Ranking antibody Fv variants against a Blautia HPr family protein

The starting design was an antibody Fv modelled against a PTS HPr component family protein from Blautia. All structures and binding effects described here came from computation, not from experiments.

Target sequence: MCERTVRFSEINEIKEFVSAACRCKFDIDVVSGRIVIDAKSILGMLSLNWDEELRVVYEEQDPQFENVLQKYMTS

Starting design: VH: EVQLVESGGGLVQPGGSLRLSCAASGFTFSNYDMNWVRQAPGKGLEWVGQIRNKANGGTTHYAESVKGRFTISRDDSKNSLYLQMNSLKTEDTAVYYCARSRPGSTISFAYWGQGTTVTVSS VL: DIVMTQTPLSLSVTPGQPASISCKSSQSLVVGKGISALNWVLQKPGQSPQRLIYEEFLRRSGVPDRFSGSGSGTDFTLKISRVEAEDVGVYYCMQSKGAPTFGQGTKLEIK

Co-folded model of the target and the binder:
């Protein structure tokens, strides 16, 4: 179980993140407070308050996905 | 890995009944909505219905062509989805697939089973 | 019900050439944020259906980037930039704004 904290500042960053998530074979969740959204859904991701920190939760490591995560990590 | 395996298909006369099962593995079944989709011989795909997960009310929804005749149920303790088909008609002849969809999104079928064949014939 | 109309119903393509499949809906499929609830499904010979594209343009894991989806709310296109032998099968569009409905299918064959 892997977890990263991220923040997005514009819609194109969310599109890149979702595109990277879609390439993974494992499920990826994005958590905002009590809300859990499918990282592979652009509709779901755009419904979040993305000017706040978001928690990305997933079970497997994928190097390409990790590279995209690093761009948006807050720590 | 996600697996969905349908069973219970067979030959049945018009007006008869049949119960299909879908055994799920490789994921937490109770977290997902489950669907039935069918394909008549030589024809395209037709959504039959959905049962939502229990956290979202466990509600069922059906295509008009089967409403009142088909009942979808689930048993989360057995990781199983069911389709009870009553008052069967020849036009219900099809391969029946179960398909998983994620709650909180528009319906989309990332995973499909291999299908089970139902033939409704005299 | 939302009616989905596919064209062409059959397509014969030389390997390496592009292919394009059109899907039109009887009403707008936009569901918030300007994104349409439209999916593309492939059924290869003798296999179960599999999702290629969802939410208009998102590719499922393992789907090559030579497949792309686009659309304008009622008019949608699946493009294959270079057709390969493994691409044969029947392609369906499916809407999920309402109760899901499928197009009639487009059979893709290799010339």
């Amino acid at each position: 179980m892997c977890e990263r904290t991220v923040r997005f500042s514009e819609i194109n960053e969310i599109k890149e993140f979702v595109s990277a998530a879609c390439r993974c074979k494992f499920d990826i969740d994005v958590v905002s407070g009590r809300i859990v959204i499918d990282a592979k859904s652009i509709l779901g991701m755009l419904s979040l308050n993305w000017d706040e920190e978001l928690r990305v939760v997933y079970e497997e490591q994928d190097p390409q996905f990790e590279n995209v995560l690093q761009k948006y990590m807050t720590s | 890995e996600v697996q969905l395996v349908e069973s219970g298909g067979g030959l049945v006369q018009p007006g008869g009944s049949l119960r299909l099962s879908c055994a799920a593995s490789g994921f937490t079944f109770s977290n997902y909505d489950m669907n039935w989709v069918r394909q008549a011989p030589g024809k395209g795909l037709e959504w039959v219905g959905q049962i939502r997960n229990k956290a979202n009310g466990g509600t069922t929804h059906y295509a008009e062509s089967v409403k009142g005749r088909f009942t979808i149920s689930r048993d989360d303790s057995k990781n199983s989805l069911y389709l009870q088909m009553n008052s069967l008609k020849t036009e219900d002849t099809a391969v029946y697939y179960c398909a998983r969809s994620r709650p909180g999104s528009t319906i989309s079928f990332a995973y499909w089973g291999q299908g089970t064949t139902v033939t409704v014939s005299s | 019900d939302i009616v989905m109309t596919q064209t062409p119903l059959s397509l014969s393509v030389t390997p390496g050439q592009p292919a394009s499949i059109s899907c039109k809906s009887s009403q707008s499929l936009v569901v918030g944020k300007g994104i349409s609830a439209l999916n593309w499904v492939l059924q290869k010979p003798g296999q179960s259906p599999q999702r290629l594209i969802y939410e208009e343009f998102l590719r499922r894991s393992g789907v090559p980037d030579r497949f792309s989806g686009s659309g304008s709310g009622t008019d949608f296109t699946l493009k294959i930039s270079r057709v390969e032998a493994e691409d044969v099968g029947v392609y369906y569009c499916m809407q999920s704004k309402g109760a899901p409905t499928f197009g009639q299918g487009t059979k893709l064959e290799i010339k």

Numbering is sequential along each chain. VL Val31, Lys33 and Ile35 covered a hydrophobic helical patch formed by target Ile42, Leu43 and Leu46. VL Glu55 hydrogen-bonded to target Ser41 and the backbone of Ile42 and Leu43, while VL Leu58 rested against target Val18, Cys22 and Ile42. VH faced an acidic patch, where its Arg102 formed salt bridges with target Asp27, Asp29 and Asp38.

1. VL E55Q with VL F57L was predicted to be strongly unfavorable for binding. VL Glu55 had bonded to the start of the target helix, whereas VL Phe57 had made no consistent contact. The variant could not be placed reliably. Losing a negative charge suited to capping that helix is a plausible cause, but the edits were not separated.

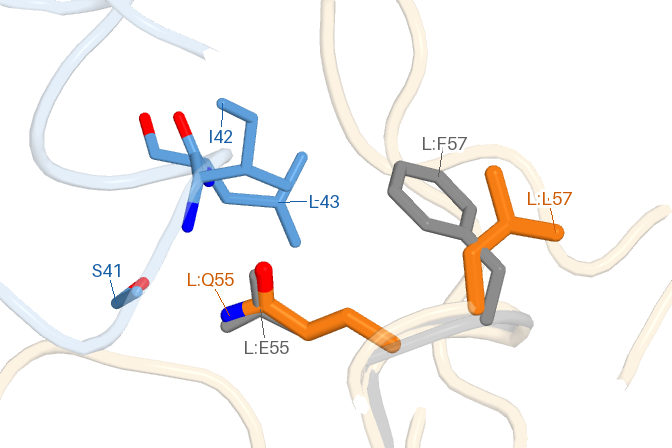
VL E55Q and F57L overlaid on the earlier pose, with old side chains gray, new ones orange and target Ser41, Ile42 and Leu43 blue. Dashes in these pictures mark polar contacts in a single prediction; the description keeps to bonds found in a majority of the models.

2. For the VH T106V plus VL I35W variant, predicted binding was far worse than for the starting design. VL Ile35 had nestled against target Ile42 and Leu43, while VH Thr106 only grazed Leu43. No dependable pose emerged, so crowding by the much larger tryptophan remained a guess.

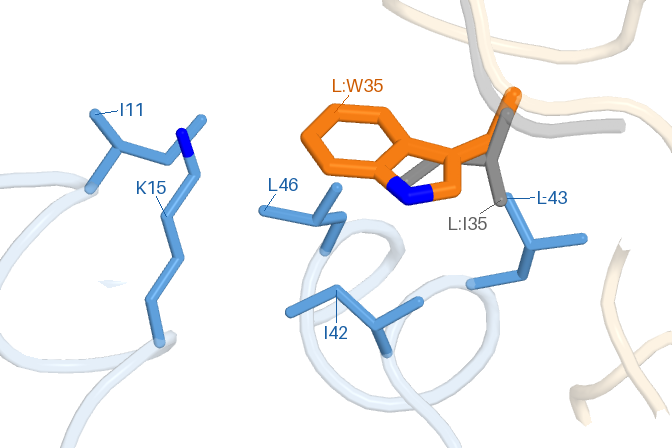
VL I35W beside target Ile11, Lys15, Ile42, Leu43 and Leu46.

3. Introduced into this binder, VL S61N was a neutral change for predicted binding. Asparagine kept the main-chain hydrogen bond to target Cys22, added a bond to the Arg23 backbone and touched Arg23, Cys24 and Lys25. Polar contacts may only repay the cost of displacing water. The edit was not kept.

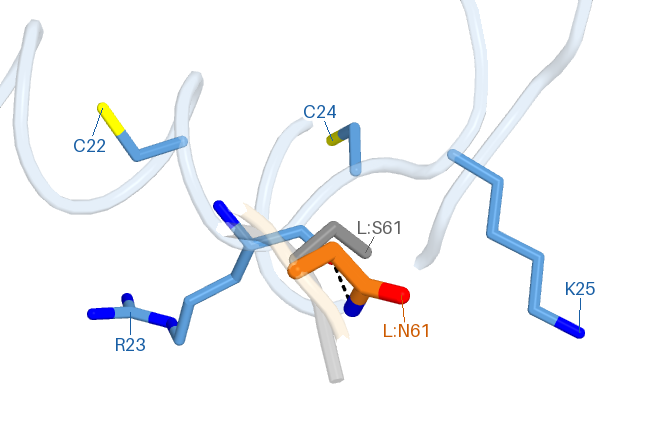
VL S61N with target Cys22, Arg23, Cys24 and Lys25.

4. With VL I35Q swapped in, the design ended up a weaker predicted binder. No reliable pose was available to inspect, but a polar amide probably suited target Ile42 and Leu43 less well than the hydrocarbon side chain it replaced.

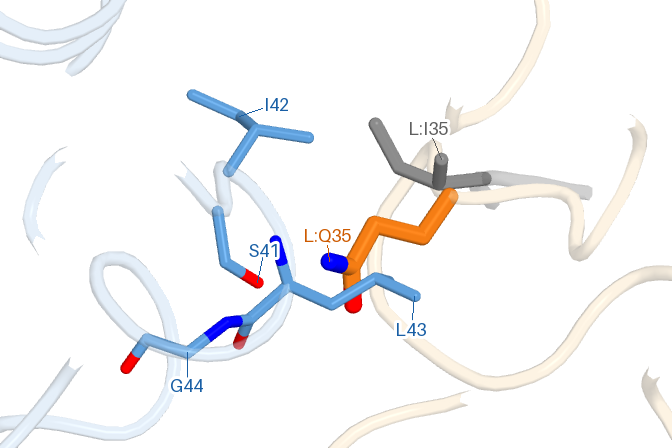
VL I35Q overlaid on the earlier pose, near target Ser41 through Gly44.

5. VL E55Y with VL S61L had a strongly unfavorable computed effect, and the binding orientation became uncertain. VL Ser61 had bonded to target Cys22 through its backbone, which leucine could in principle also do. Suspicion therefore fell more on VL Glu55, whose several hydrogen bonds tyrosine would struggle to reproduce.

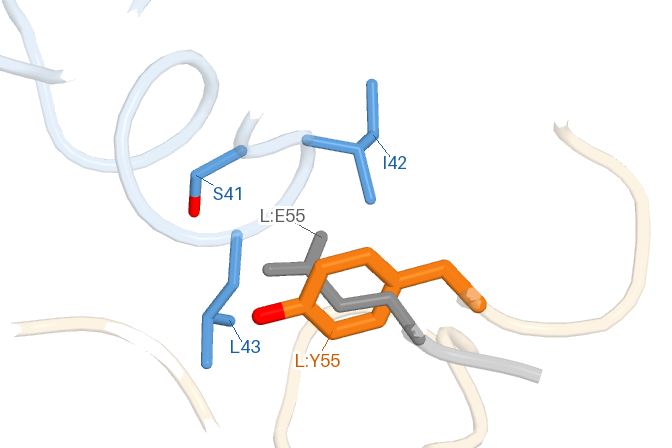
VL E55Y with target Ser41, Ile42 and Leu43.

6. For the VH Y32G variant, the interface was predicted to bind better, making it the best design so far. The tyrosine's hydrogen bond to target Asp27 disappeared, as did the bond between VL Ser61 and target Cys22. In exchange, VH Arg102 settled against target Asp27 and bonded to the Ile28 backbone, and VH Pro103 met target Val36. Removing the ring may have let CDR-H3 sit differently.

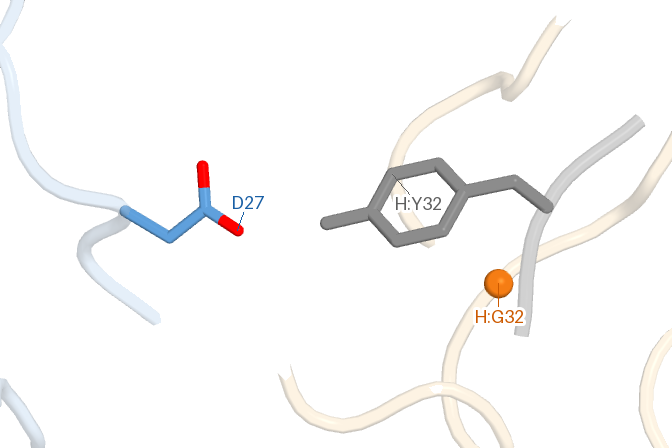
VH Y32G beside target Asp27.

7. Introduced together, VH P103S and VL I35V were a setback for predicted binding. VH Pro103 had contacted target Val36 and shared a backbone hydrogen bond with Asp38, but serine hardly reached either. VL Val35 still touched target Ile42 and Leu43. A looser CDR-H3, a smaller hydrophobic side chain or both could have been responsible.

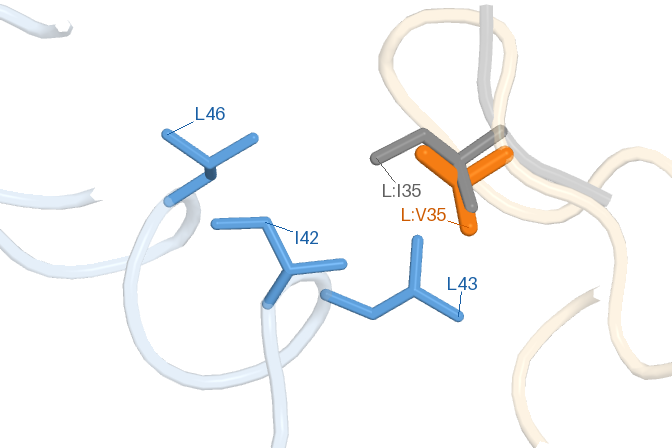
VL I35V with target Ile42, Leu43 and Leu46.

8. Swapping in VL I35Y gave a weaker predicted binder. Isoleucine had fitted against target Ile42 and Leu43, while the tyrosine variant had no trustworthy placement. Taken with the glutamine result, this suggested a site suited to a compact, nonpolar side chain.

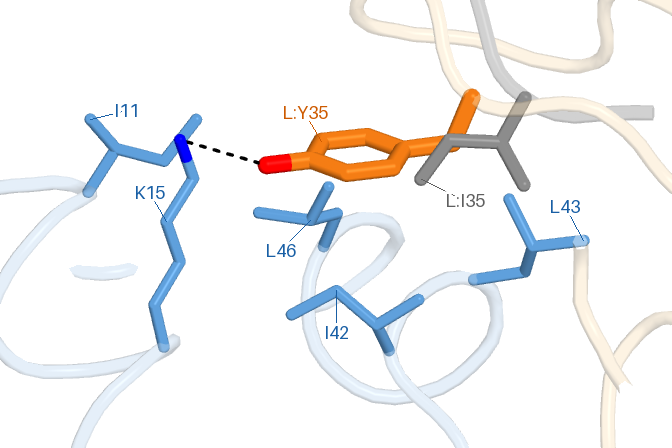
VL I35Y among target Ile11, Lys15, Ile42, Leu43 and Leu46.

9. VH G32Y with VL G32L was computed to be favorable for binding, and both edits were carried forward. The restored VH tyrosine bonded to target Asp27 again, and VL Ser61 regained target Cys22, although CDR-H3 gave up some contacts. VL Gly32 had only brushed target Leu43, whereas leucine lay against Leu46 and Ser47. This variant differed from the start only by VL G32L, so its advantage over the start belonged to that leucine, probably through fuller coverage of the helix.

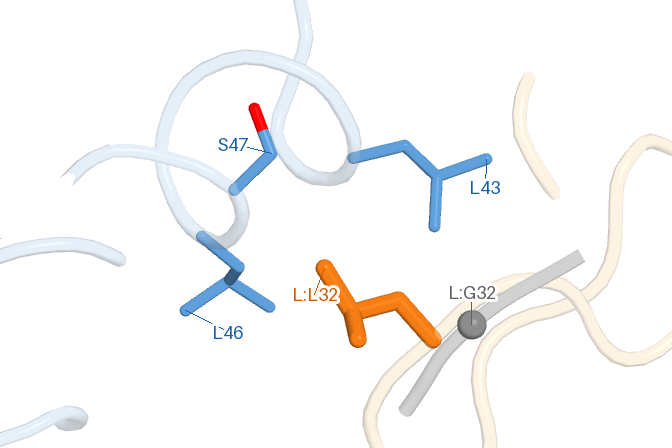
VL G32L with target Leu43, Leu46 and Ser47.

10. For the variant combining VH S105I, VH T106V, VL L29V and VL K33R, modelled binding was better, and it became the best design so far. Two small polar VH residues with marginal contacts gave way to Ile105 against target Leu43 and Ser47, and VH Val106 against target Leu43. VL Arg33 kept the lysine's contact with target Leu46 and also reached Ile11. VL position 29 made no consistent contact either way. Greater hydrophobic burial likely helped, but no single edit could be credited.

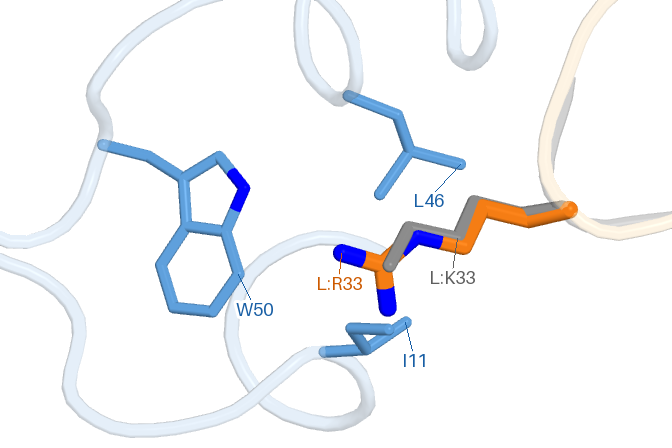
VL K33R with target Ile11, Leu46 and Trp50.

11. Added to that design, VL R33S and VL I35L set predicted binding back. Serine lost the arginine's contact with target Ile11 and scarcely reached Leu46. VL Leu35 still met target Ile42 and Leu43, though VL Glu55 no longer packed against Ile42. Either the shorter reach or the altered branching could have mattered.

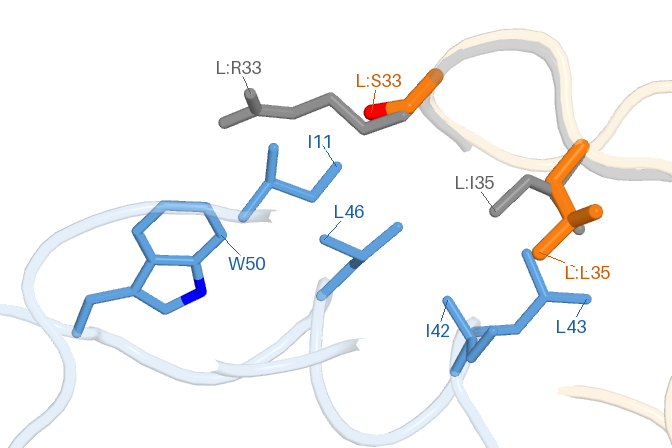
VL R33S and I35L with target Ile11, Ile42, Leu43, Leu46 and Trp50.

12. With VL L32F in place, the binder came out weaker in the prediction. Phenylalanine touched target Leu46 and Ser47 just as leucine had. Elsewhere, VL Leu58 gained contact with target Cys22, and VL Arg60 was no longer close to target Lys40. These contacts did not explain the decline.

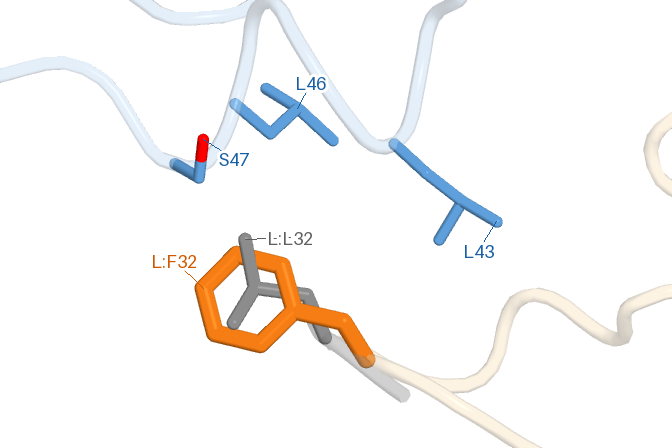
VL L32F beside target Leu43, Leu46 and Ser47.

13. VL R60S had a roughly neutral computed effect and was not kept. It removed a positive charge near target Lys40, and VL Leu58 picked up target Cys22, but VL Ser61 lost its contacts with target Cys22 and Arg23. The gains and losses may have cancelled.

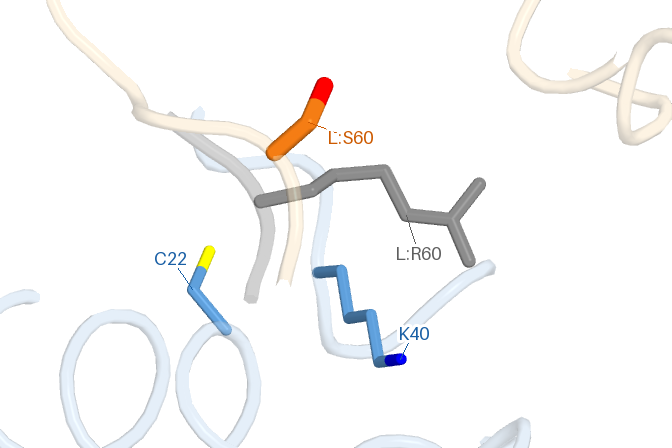
VL R60S with target Cys22 and Lys40.

14. For the variant carrying VH R100E, VH R102Q, VH I105V and VL F57H, predicted binding was far worse, with no reliable pose. VH Arg102 had paired with target Asp29 and Asp38, and VH Ile105 had covered target Leu43 and Ser47, while the other two positions made little contact. Making CDR-H3 more negative beside an acidic patch probably hurt, though four simultaneous edits left the cause open.

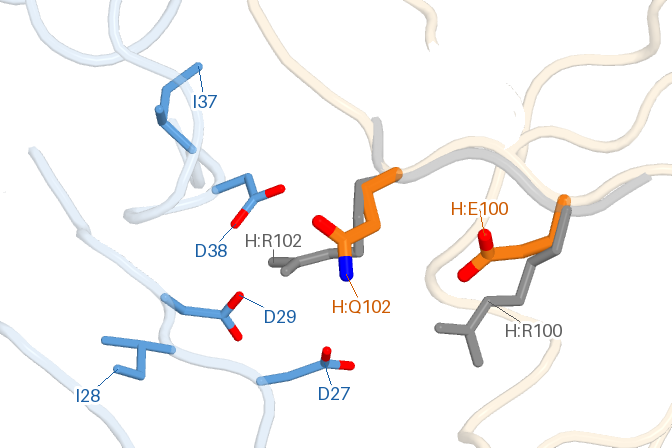
VH R100E and R102Q overlaid on the earlier pose, near target Asp27, Asp29 and Asp38.

15. Introduced alone, VL V31Q was a setback for modelled binding. Glutamine still touched target Leu43, but VH Ile105 lost that residue and VL Arg33 lost target Leu46. The longer, polar side chain seemed to disturb its neighbors' packing.

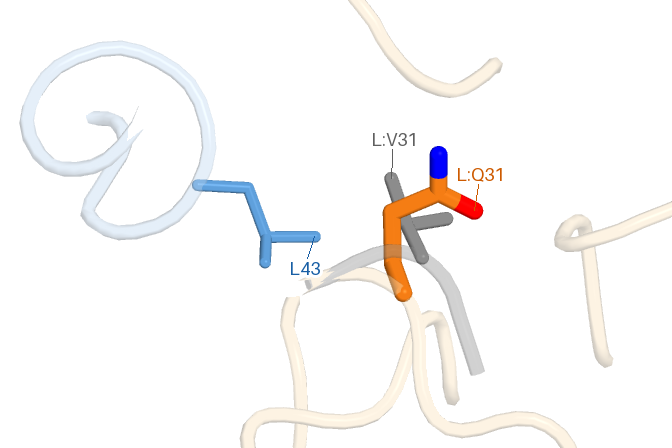
VL V31Q beside target Leu43.

16. Swapping in VH R102H left a weaker predicted binder. The salt bridges to target Asp29 and Asp38 became a hydrogen bond to Asp29 and packing along Val36, Ile37 and Asp38. VH Arg100 gained a salt bridge to target Asp27, which apparently could not make up for the shorter, mostly neutral histidine.

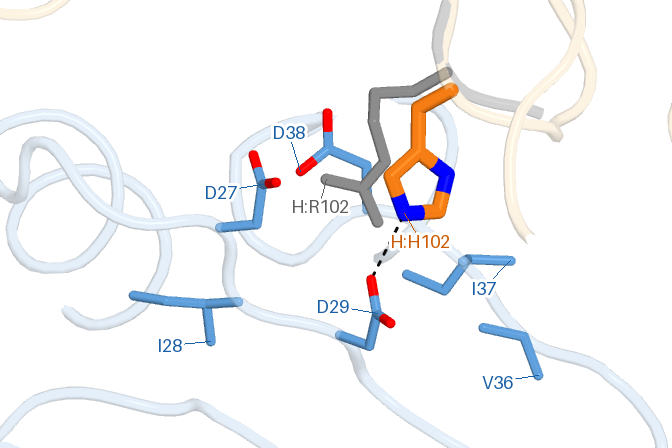
VH R102H with target Asp27, Asp29, Val36, Ile37 and Asp38.

17. VH R102M was computed to be strongly unfavorable for binding. Methionine lay against target Asp38, Lys40 and Ser41 without either salt bridge, and VL Leu58 lost target Val18. New contacts from VH Arg100 to target Asp27 and from VH Pro103 to target Val36 and Ile37 did not compensate. Lacking even histidine's hydrogen bond may explain the larger drop.

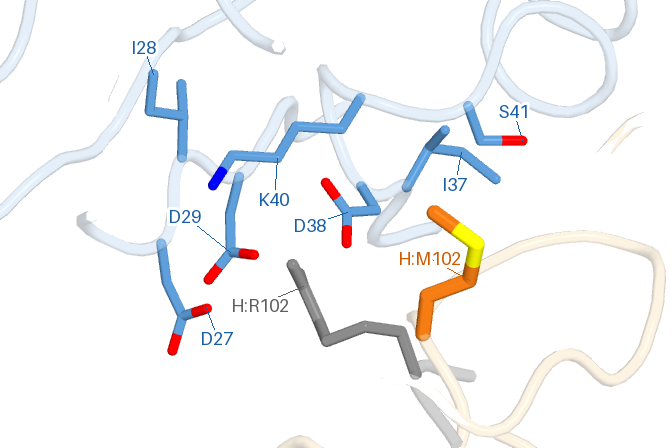
VH R102M with target Asp27, Asp29, Asp38, Lys40 and Ser41.

18. For the variant with VH V106Y, VL V31I, VL Y54D and VL E55H, expected binding was far worse, and no credible pose emerged. Both valines had touched target Leu43, VL Tyr54 had bonded to the target Lys40 backbone, and VL Glu55 had held the start of the helix. Crowding and lost hydrogen bonds were both plausible causes.

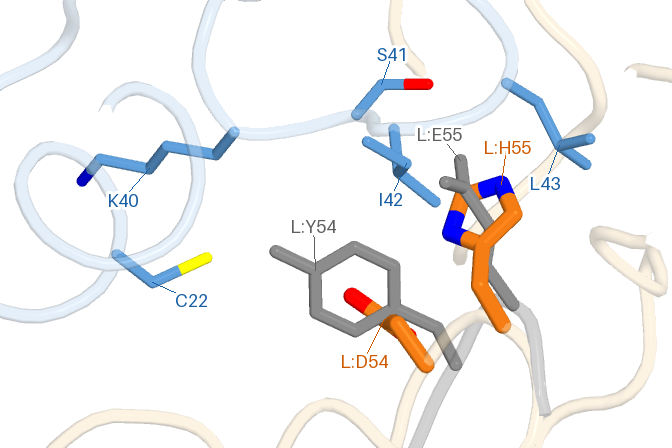
VL Y54D and E55H overlaid on the earlier pose, near target Cys22 and Lys40 through Leu43.

The best design overall was variant 10, which differed from the start by VH S105I and T106V and VL L29V, G32L and K33R. Its predicted binding was far better than the starting design's, with moderate confidence in the modelled interface.

Final design: VH: EVQLVESGGGLVQPGGSLRLSCAASGFTFSNYDMNWVRQAPGKGLEWVGQIRNKANGGTTHYAESVKGRFTISRDDSKNSLYLQMNSLKTEDTAVYYCARSRPGIVISFAYWGQGTTVTVSS VL: DIVMTQTPLSLSVTPGQPASISCKSSQSVVVLRGISALNWVLQKPGQSPQRLIYEEFLRRSGVPDRFSGSGSGTDFTLKISRVEAEDVGVYYCMQSKGAPTFGQGTKLEIK

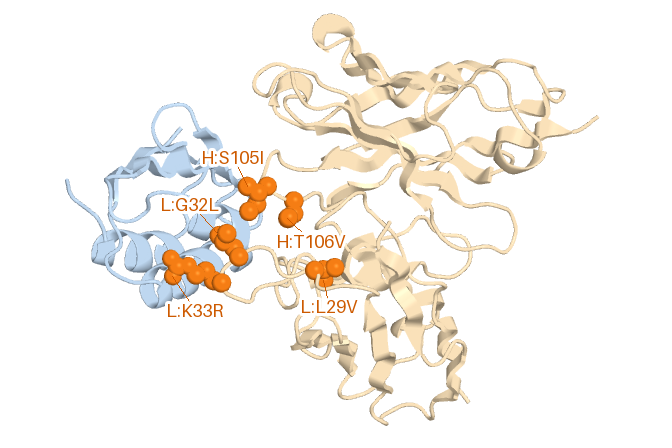
The final complex, with the target pale blue, the binder pale orange and side chains that differ from the start as orange spheres.

For this target, the predictions favored close hydrophobic coverage of its Ile42, Leu43 and Leu46. That came from aliphatic side chains at VL Val31, Leu32 and Ile35, joined as a group by VH Ile105, VH Val106 and the long VL Arg33. They also favored arginine at VH 102 facing target Asp29 and Asp38. Keeping the hydrogen bonds of VL Glu55 and Tyr54 looked advisable, although neither residue was changed alone, while VL 60 and 61 each tolerated a small polar replacement. The predictions argued against glutamine at VL 31 or 35, aromatic rings at VL 32 or 35, and removing the positive charge at VH 102.